The target was cytochrome c oxidase assembly factor 6 from Mortierellaceae, with this sequence: MTATAGNDEVKHPSRADRQNCWKVRDAYFECLNSNNIVDPSKPEAASVCQDLRSLYENGCMKSWVDYFNKRRVLEVEQKELLERMRAQHKAVEERAAAAAEAAKTKESA

The starting minibinder had this sequence: SKEEKLLKAKALIMLASEKLLDKLPSPEAPKVLMKFDDNLEKAKSLEEIKKVLEDFLEKMLAIEELSEDEKDKVKKFVEKAKEYLKKQ

None of these binders was made or tested, so every structure and every effect on binding is a prediction.

The first mutant changed binder Pro30 to Ala. The proline, in helix 2, rested against Ser63, Trp64 and Tyr67 of the target. Predicted affinity fell. The mutant could not be placed on the target with confidence, but a plausible reason is that alanine covered less of this largely aromatic patch than the proline ring had.

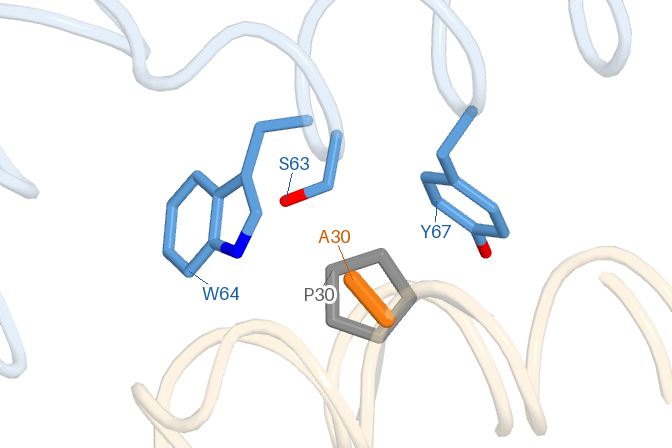
Pro30 to Ala, with the old side chain in gray, the new one in orange, and target Ser63, Trp64 and Tyr67 in blue. In every panel, a dashed line is a polar contact in that particular model; the text follows the consensus of the predictions, so the two can differ.

In helix 1 of the starting design, Met14 to Asp replaced a residue that lay against target Arg71 and Leu74 and made a backbone hydrogen bond with Arg71. This was expected to reduce affinity. No reliable complex emerged. Even with an arginine nearby, a short, charged side chain was probably a poor substitute for methionine's nonpolar surface.

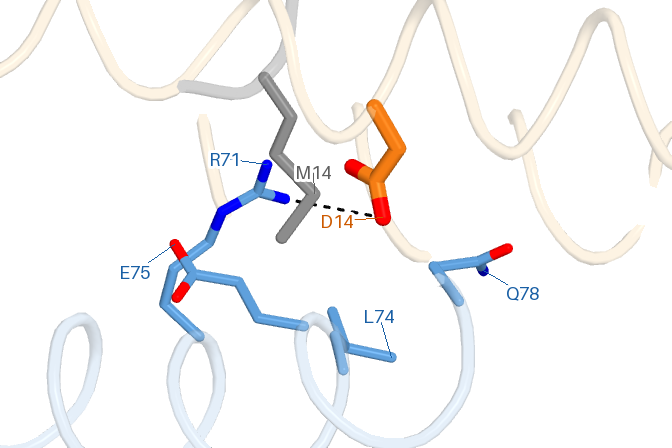
Met14 to Asp, with target Arg71, Leu74, Glu75 and Gln78.

The next mutant combined Leu7 to Ile with Pro30 to Asp. Leu7, in helix 1, touched target Leu81, Leu82 and Met85, while Pro30 sat on the patch around target Trp64. Predicted affinity dropped sharply, and the binding arrangement was uncertain. Burying a carboxylate against aromatic rings could have been costly, though neither replacement was tried alone.

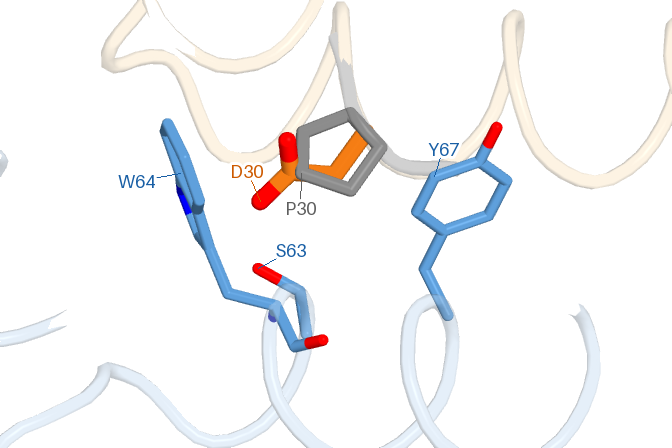
Pro30 to Asp, laid onto the earlier design's pose, with target Ser63, Trp64 and Tyr67.

Asp22 to Phe altered a helix 1 residue that leaned on target Trp22. The result was a fall in predicted affinity. Two aromatic rings can pack well together, but there was no dependable structure to show whether these met, and the loss went unexplained.

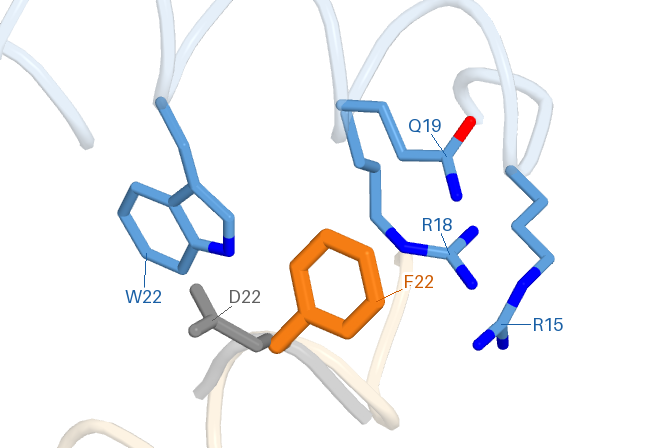
Asp22 to Phe, with target Arg15, Arg18, Gln19 and Trp22.

Glu18 to Phe was also made in helix 1 of the starting design. The glutamate formed salt bridges with target Arg25 and Arg71, and lay close to the like charge of target Glu75. Predicted affinity rose greatly, making this the best design so far, and Phe18 was carried forward. The ring packed against target Arg71, Leu74 and Glu75, and the residue made a backbone hydrogen bond with Arg71, while binder Met14 lost its own. The binder also shifted: its Ala11 met target Gln78 and Leu82, its Leu12 met Leu82, and its Leu7 left Leu81 and Leu82. Relief of charge repulsion and the new packing may both have contributed.

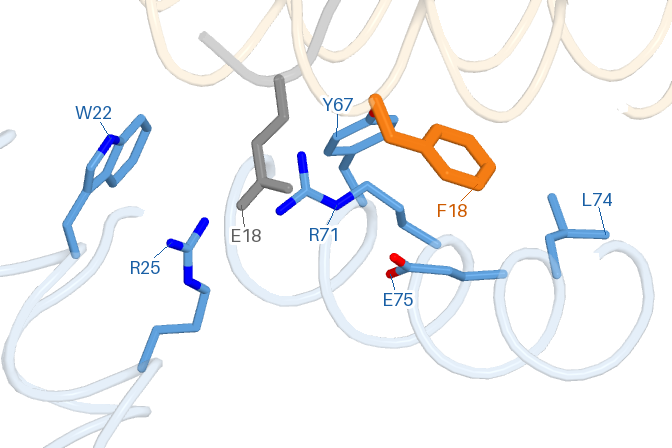
Glu18 to Phe, with target Arg25, Arg71, Leu74 and Glu75 among the residues drawn.

On that background came Leu7 to Trp, at a position now touching only target Met85. The replacement was expected to reduce affinity. Tryptophan lay against target Leu81 instead, and binder Glu4 picked up Met85. The bulky ring may have fitted this edge of the interface less well than leucine.

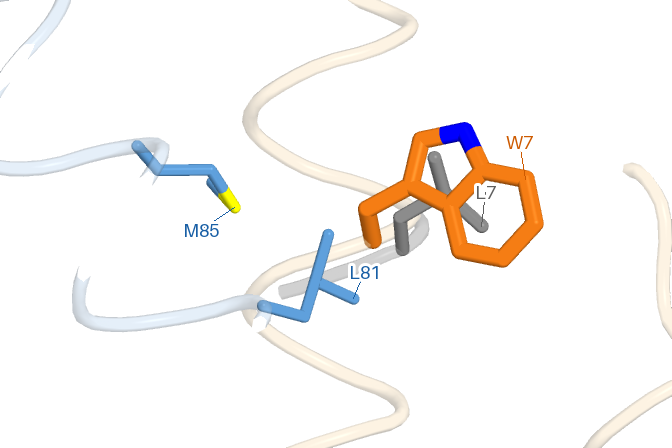
Leu7 to Trp, with target Leu81 and Met85.

Another mutant paired Leu7 to Met with Asp37 to Arg. Leu7 contacted target Met85, and Asp37, in helix 2, only grazed target Tyr67 and Leu74. A large fall in predicted affinity followed. The binder moved, putting Met7 against target Arg95 and Ala96, while Arg37 hydrogen-bonded to target Gln88 and the backbone of Met85. Binder Met14, Phe18 and Leu21 all lost contacts, suggesting that the new bonds did not make up for disturbing the central interface.

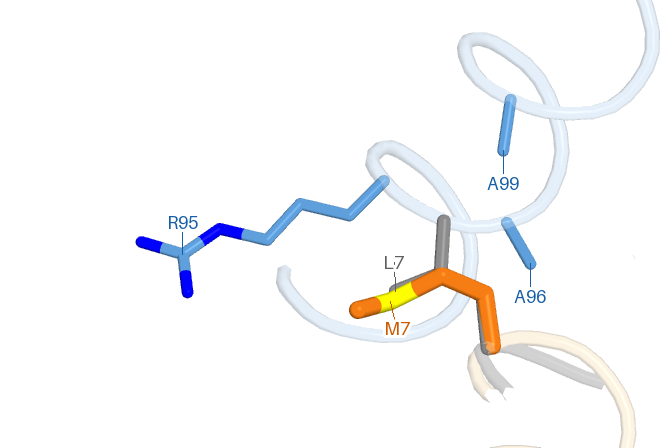
Leu7 to Met, with the old binder laid onto the new pose beside target Arg95, Ala96 and Ala99.

In the loop after helix 1, Pro25 to Tyr replaced a residue resting on target Arg18. Predicted affinity hardly moved, so the proline stayed. Tyrosine reached target Pro13 instead, apparently trading one peripheral contact for another of similar worth.

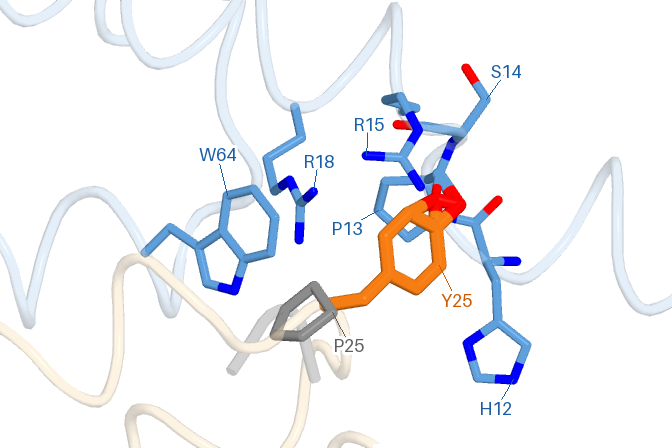
Pro25 to Tyr, with target His12, Pro13, Ser14, Arg15, Arg18 and Trp64.

Leu15 to Lys changed a helix 1 residue nestled among target Glu75, Gln78 and Lys79. This was expected to reduce affinity greatly, and no trustworthy placement was found. Leucine probably packed against the carbon-rich stems of these polar residues, where lysine would have brought a charge that was hard to bury, especially near Lys79.

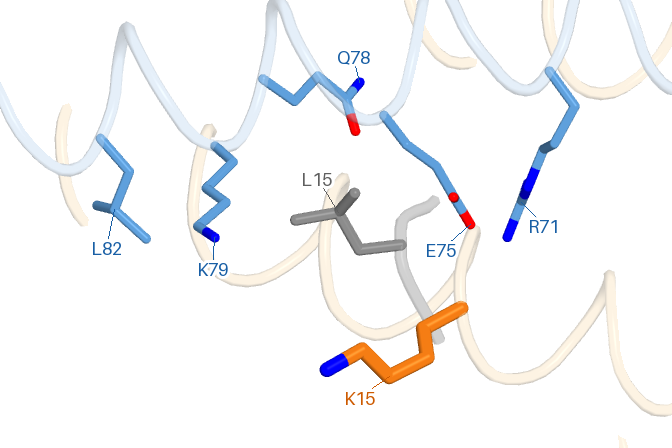
Leu15 to Lys, with target Arg71, Glu75, Gln78, Lys79 and Leu82.

Back in the loop, Pro27 to Tyr replaced a residue touching target Met61. Predicted affinity was essentially unchanged, and the replacement was not kept. Tyrosine contacted target Lys11, His12, Pro13 and Met61 and hydrogen-bonded to the Lys11 backbone, while binder Leu21 gained target Phe68. Contacts with a possibly flexible end of the target may have been worth little.

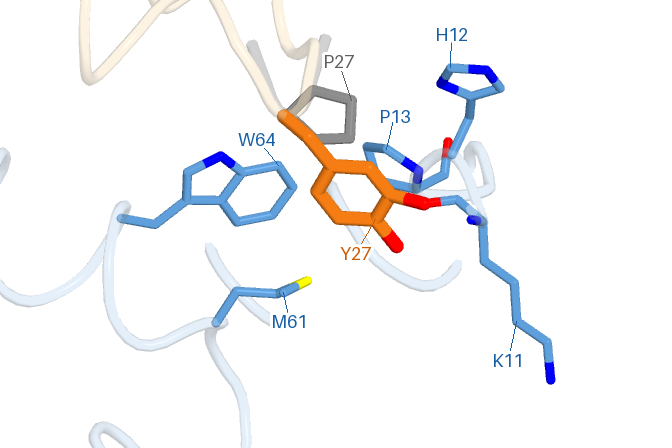
Pro27 to Tyr, with target Lys11, His12, Pro13, Met61 and Trp64.

Leu12 to Ile and Pro25 to Ala came together. The helix 1 leucine touched target Leu82, and the loop proline touched target Arg18. The pair left predicted affinity about level, and neither was retained. Ile12 still met Leu82, whereas Ala25 only brushed its target neighbors. Binder Glu4 and Leu21 gained contacts with target Met85 and Phe68, respectively, so small gains and losses may have balanced.

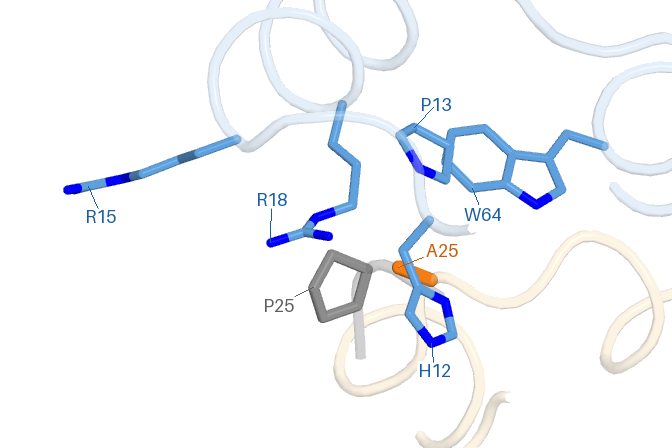
Pro25 to Ala, with target His12, Pro13, Arg15, Arg18 and Trp64.

Within helix 1, Ala11 to His was combined with Leu15 to Ser. Ala11 sat against target Gln78 and Leu82, and Leu15 against Glu75, Gln78 and Lys79. Predicted affinity fell steeply. His11 scarcely reached Gln78, Ser15 only skimmed target Arg71, and binder Leu12 and Phe18 both lost contacts. Crowding by histidine, a gap left by serine, or both could have unseated the helix.

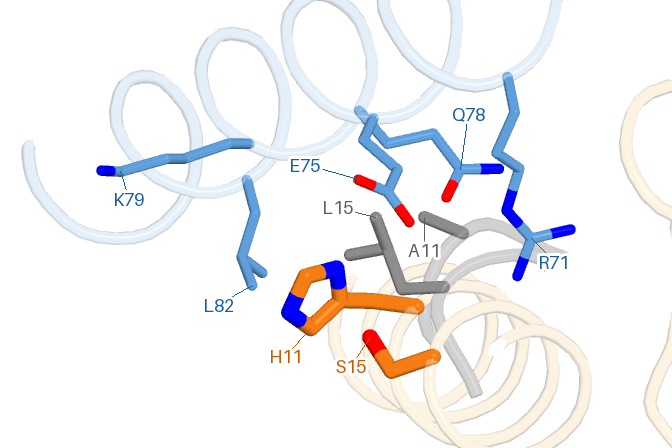
Ala11 to His and Leu15 to Ser, with target Arg71, Glu75, Gln78, Lys79 and Leu82.

Ala11 to Gln changed only the small residue facing target Gln78 and Leu82. The predicted loss of affinity was large, and the complex could not be modelled with confidence. The helices probably approached so closely here that a methyl group fitted and a longer, polar side chain did not.

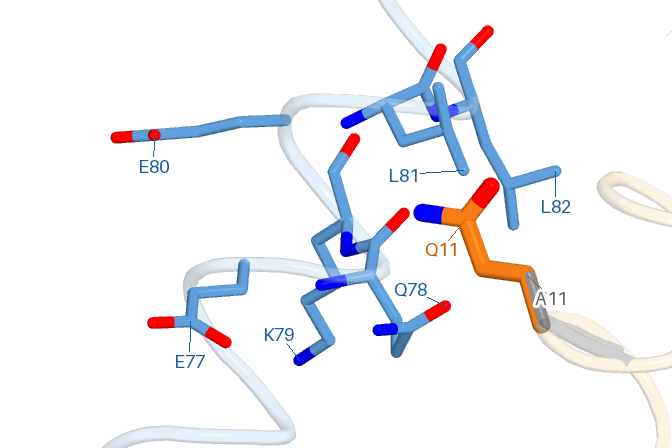
Ala11 to Gln, laid onto the earlier design's pose, with target Glu77 through Leu82.

Phe18 to Arg replaced the ring lying on target Arg71, Leu74 and Glu75. Predicted affinity held roughly steady, and phenylalanine remained. Arginine formed a salt bridge with Glu75 but approached the like charge of target Arg25. Binder Met14 regained its contacts with Arg71, while binder Asp22 lost a salt bridge to it. Since such different residues served about equally, the earlier gain may have owed much to removing glutamate's negative charge.

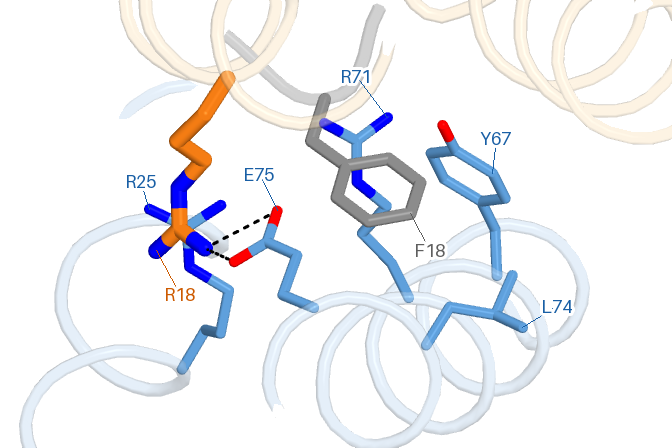
Phe18 to Arg, with target Arg25, Tyr67, Arg71, Leu74 and Glu75.

Next came Leu12 to Pro, at the helix 1 position touching target Leu82. This mutant was expected to reduce affinity severely. Proline still touched Leu82, and binder Leu7 and Lys8 gained contacts, so lost packing did not explain the result. More likely, proline strained the helix, because it lacks the backbone hydrogen-bond donor that leucine and isoleucine supply.

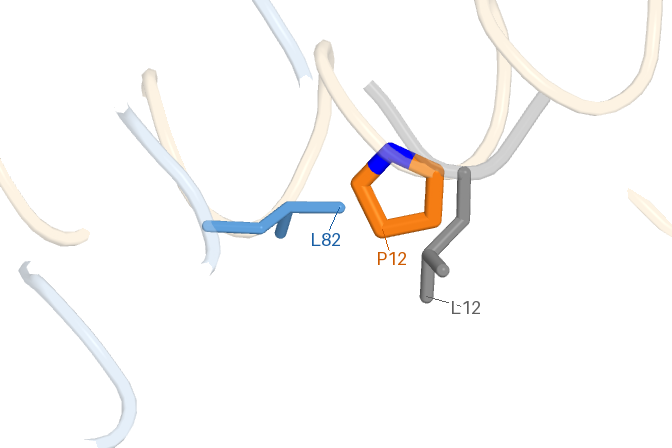
Leu12 to Pro, with target Leu82.

Pro27 to Ile revisited the loop residue beside target Met61. Predicted affinity rose, and Ile27 joined Phe18 in the best design so far. Isoleucine settled against target Trp64, as did binder Leu33, while binder Pro30 gained target Ser63. A branched, nonpolar side chain may have seated the loop and helix 2 around the tryptophan in a way that tyrosine had not.

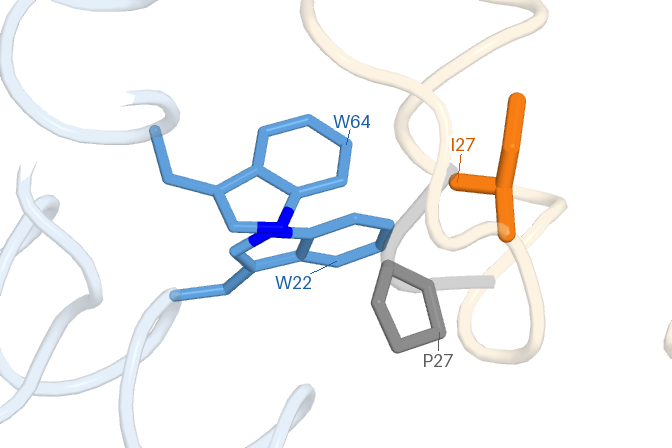
Pro27 to Ile, with the old binder laid onto the new pose beside target Trp22 and Trp64.

From that design, Glu65 to Asp shortened a binder loop residue that had no consistent contact with the target. There was no appreciable change in predicted affinity, and glutamate stayed. Aspartate found no steady partner either, which fitted a conservative replacement outside the main interface.

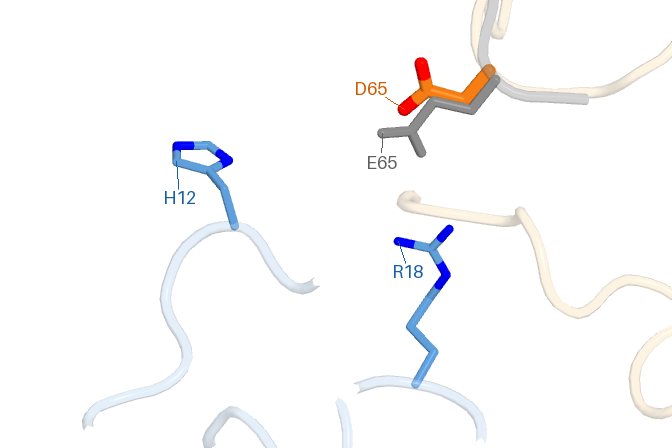
Glu65 to Asp, with target His12 and Arg18.

Leu21 to Ala was then combined with Glu65 to Asp. Leu21, in helix 1, lay against target Trp22 and Trp64, while Glu65 had no lasting partner. The pair was expected to enhance affinity, and both were kept. Ala21 touched target Tyr67, and Asp65 made a backbone hydrogen bond with target Arg15. Binder Asp22 and Ser26 gained backbone hydrogen bonds with Trp22 and Trp64, respectively, although binder Pro25 left Arg15 and Ile27 left Trp64. Because Asp65 alone had been neutral, the smaller residue at 21 probably mattered, perhaps by letting the loop settle closer, but a joint effect remained possible.

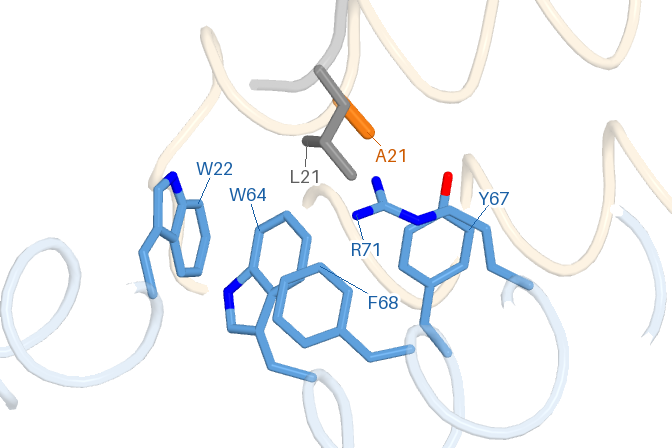
Leu21 to Ala, with target Trp22, Trp64, Tyr67, Phe68 and Arg71.

That mutant was the best overall, with a confidently modelled interface and a predicted affinity far above that of the start. It carried Glu18 to Phe, Leu21 to Ala, Pro27 to Ile and Glu65 to Asp, giving this sequence: SKEEKLLKAKALIMLASFKLADKLPSIEAPKVLMKFDDNLEKAKSLEEIKKVLEDFLEKMLAIEDLSEDEKDKVKKFVEKAKEYLKKQ

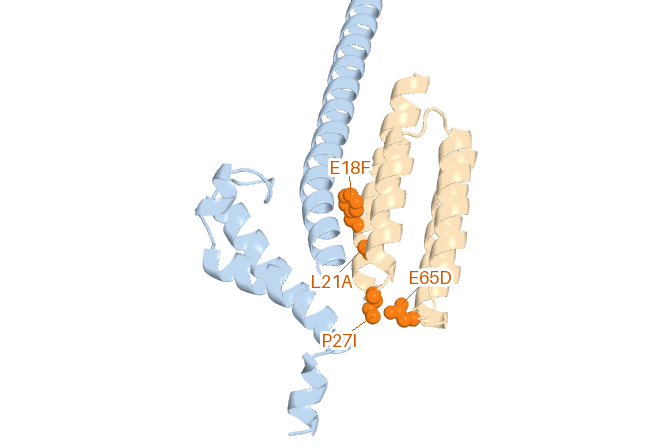
The whole final complex, with the target pale blue, the binder pale orange and the side chains that differ from the start as orange spheres.

The predictions favored a binder whose intact first helix lay closely along the target from Arg71 to Leu82. That meant a small residue at binder position 11, nonpolar side chains at 12, 14 and 15, and phenylalanine or arginine rather than glutamate at 18. Around the target's aromatic Trp22, Trp64 and Tyr67, they favored alanine at 21 (tried only with Asp65), aspartate at 22, isoleucine at 27 and proline at 30. In the final model, binder Leu33 and Met34 extended that packing, Asp22 paired with target Arg25 and Arg71, and Asp38 paired with target Lys70, although positions 33, 34 and 38 were never varied. Binder positions 25 and 65 tolerated the replacements tried.

The predictions argued against aspartate at binder position 14, lysine at 15, a long side chain at 11, proline at 12 and alanine at 30. They also gave no general reward for bulk, since large aromatic residues lowered predicted affinity at 7 and 22 and left it about the same at 25 and 27. A close fit with compatible charges appeared to count for more than extra contacts at the edges.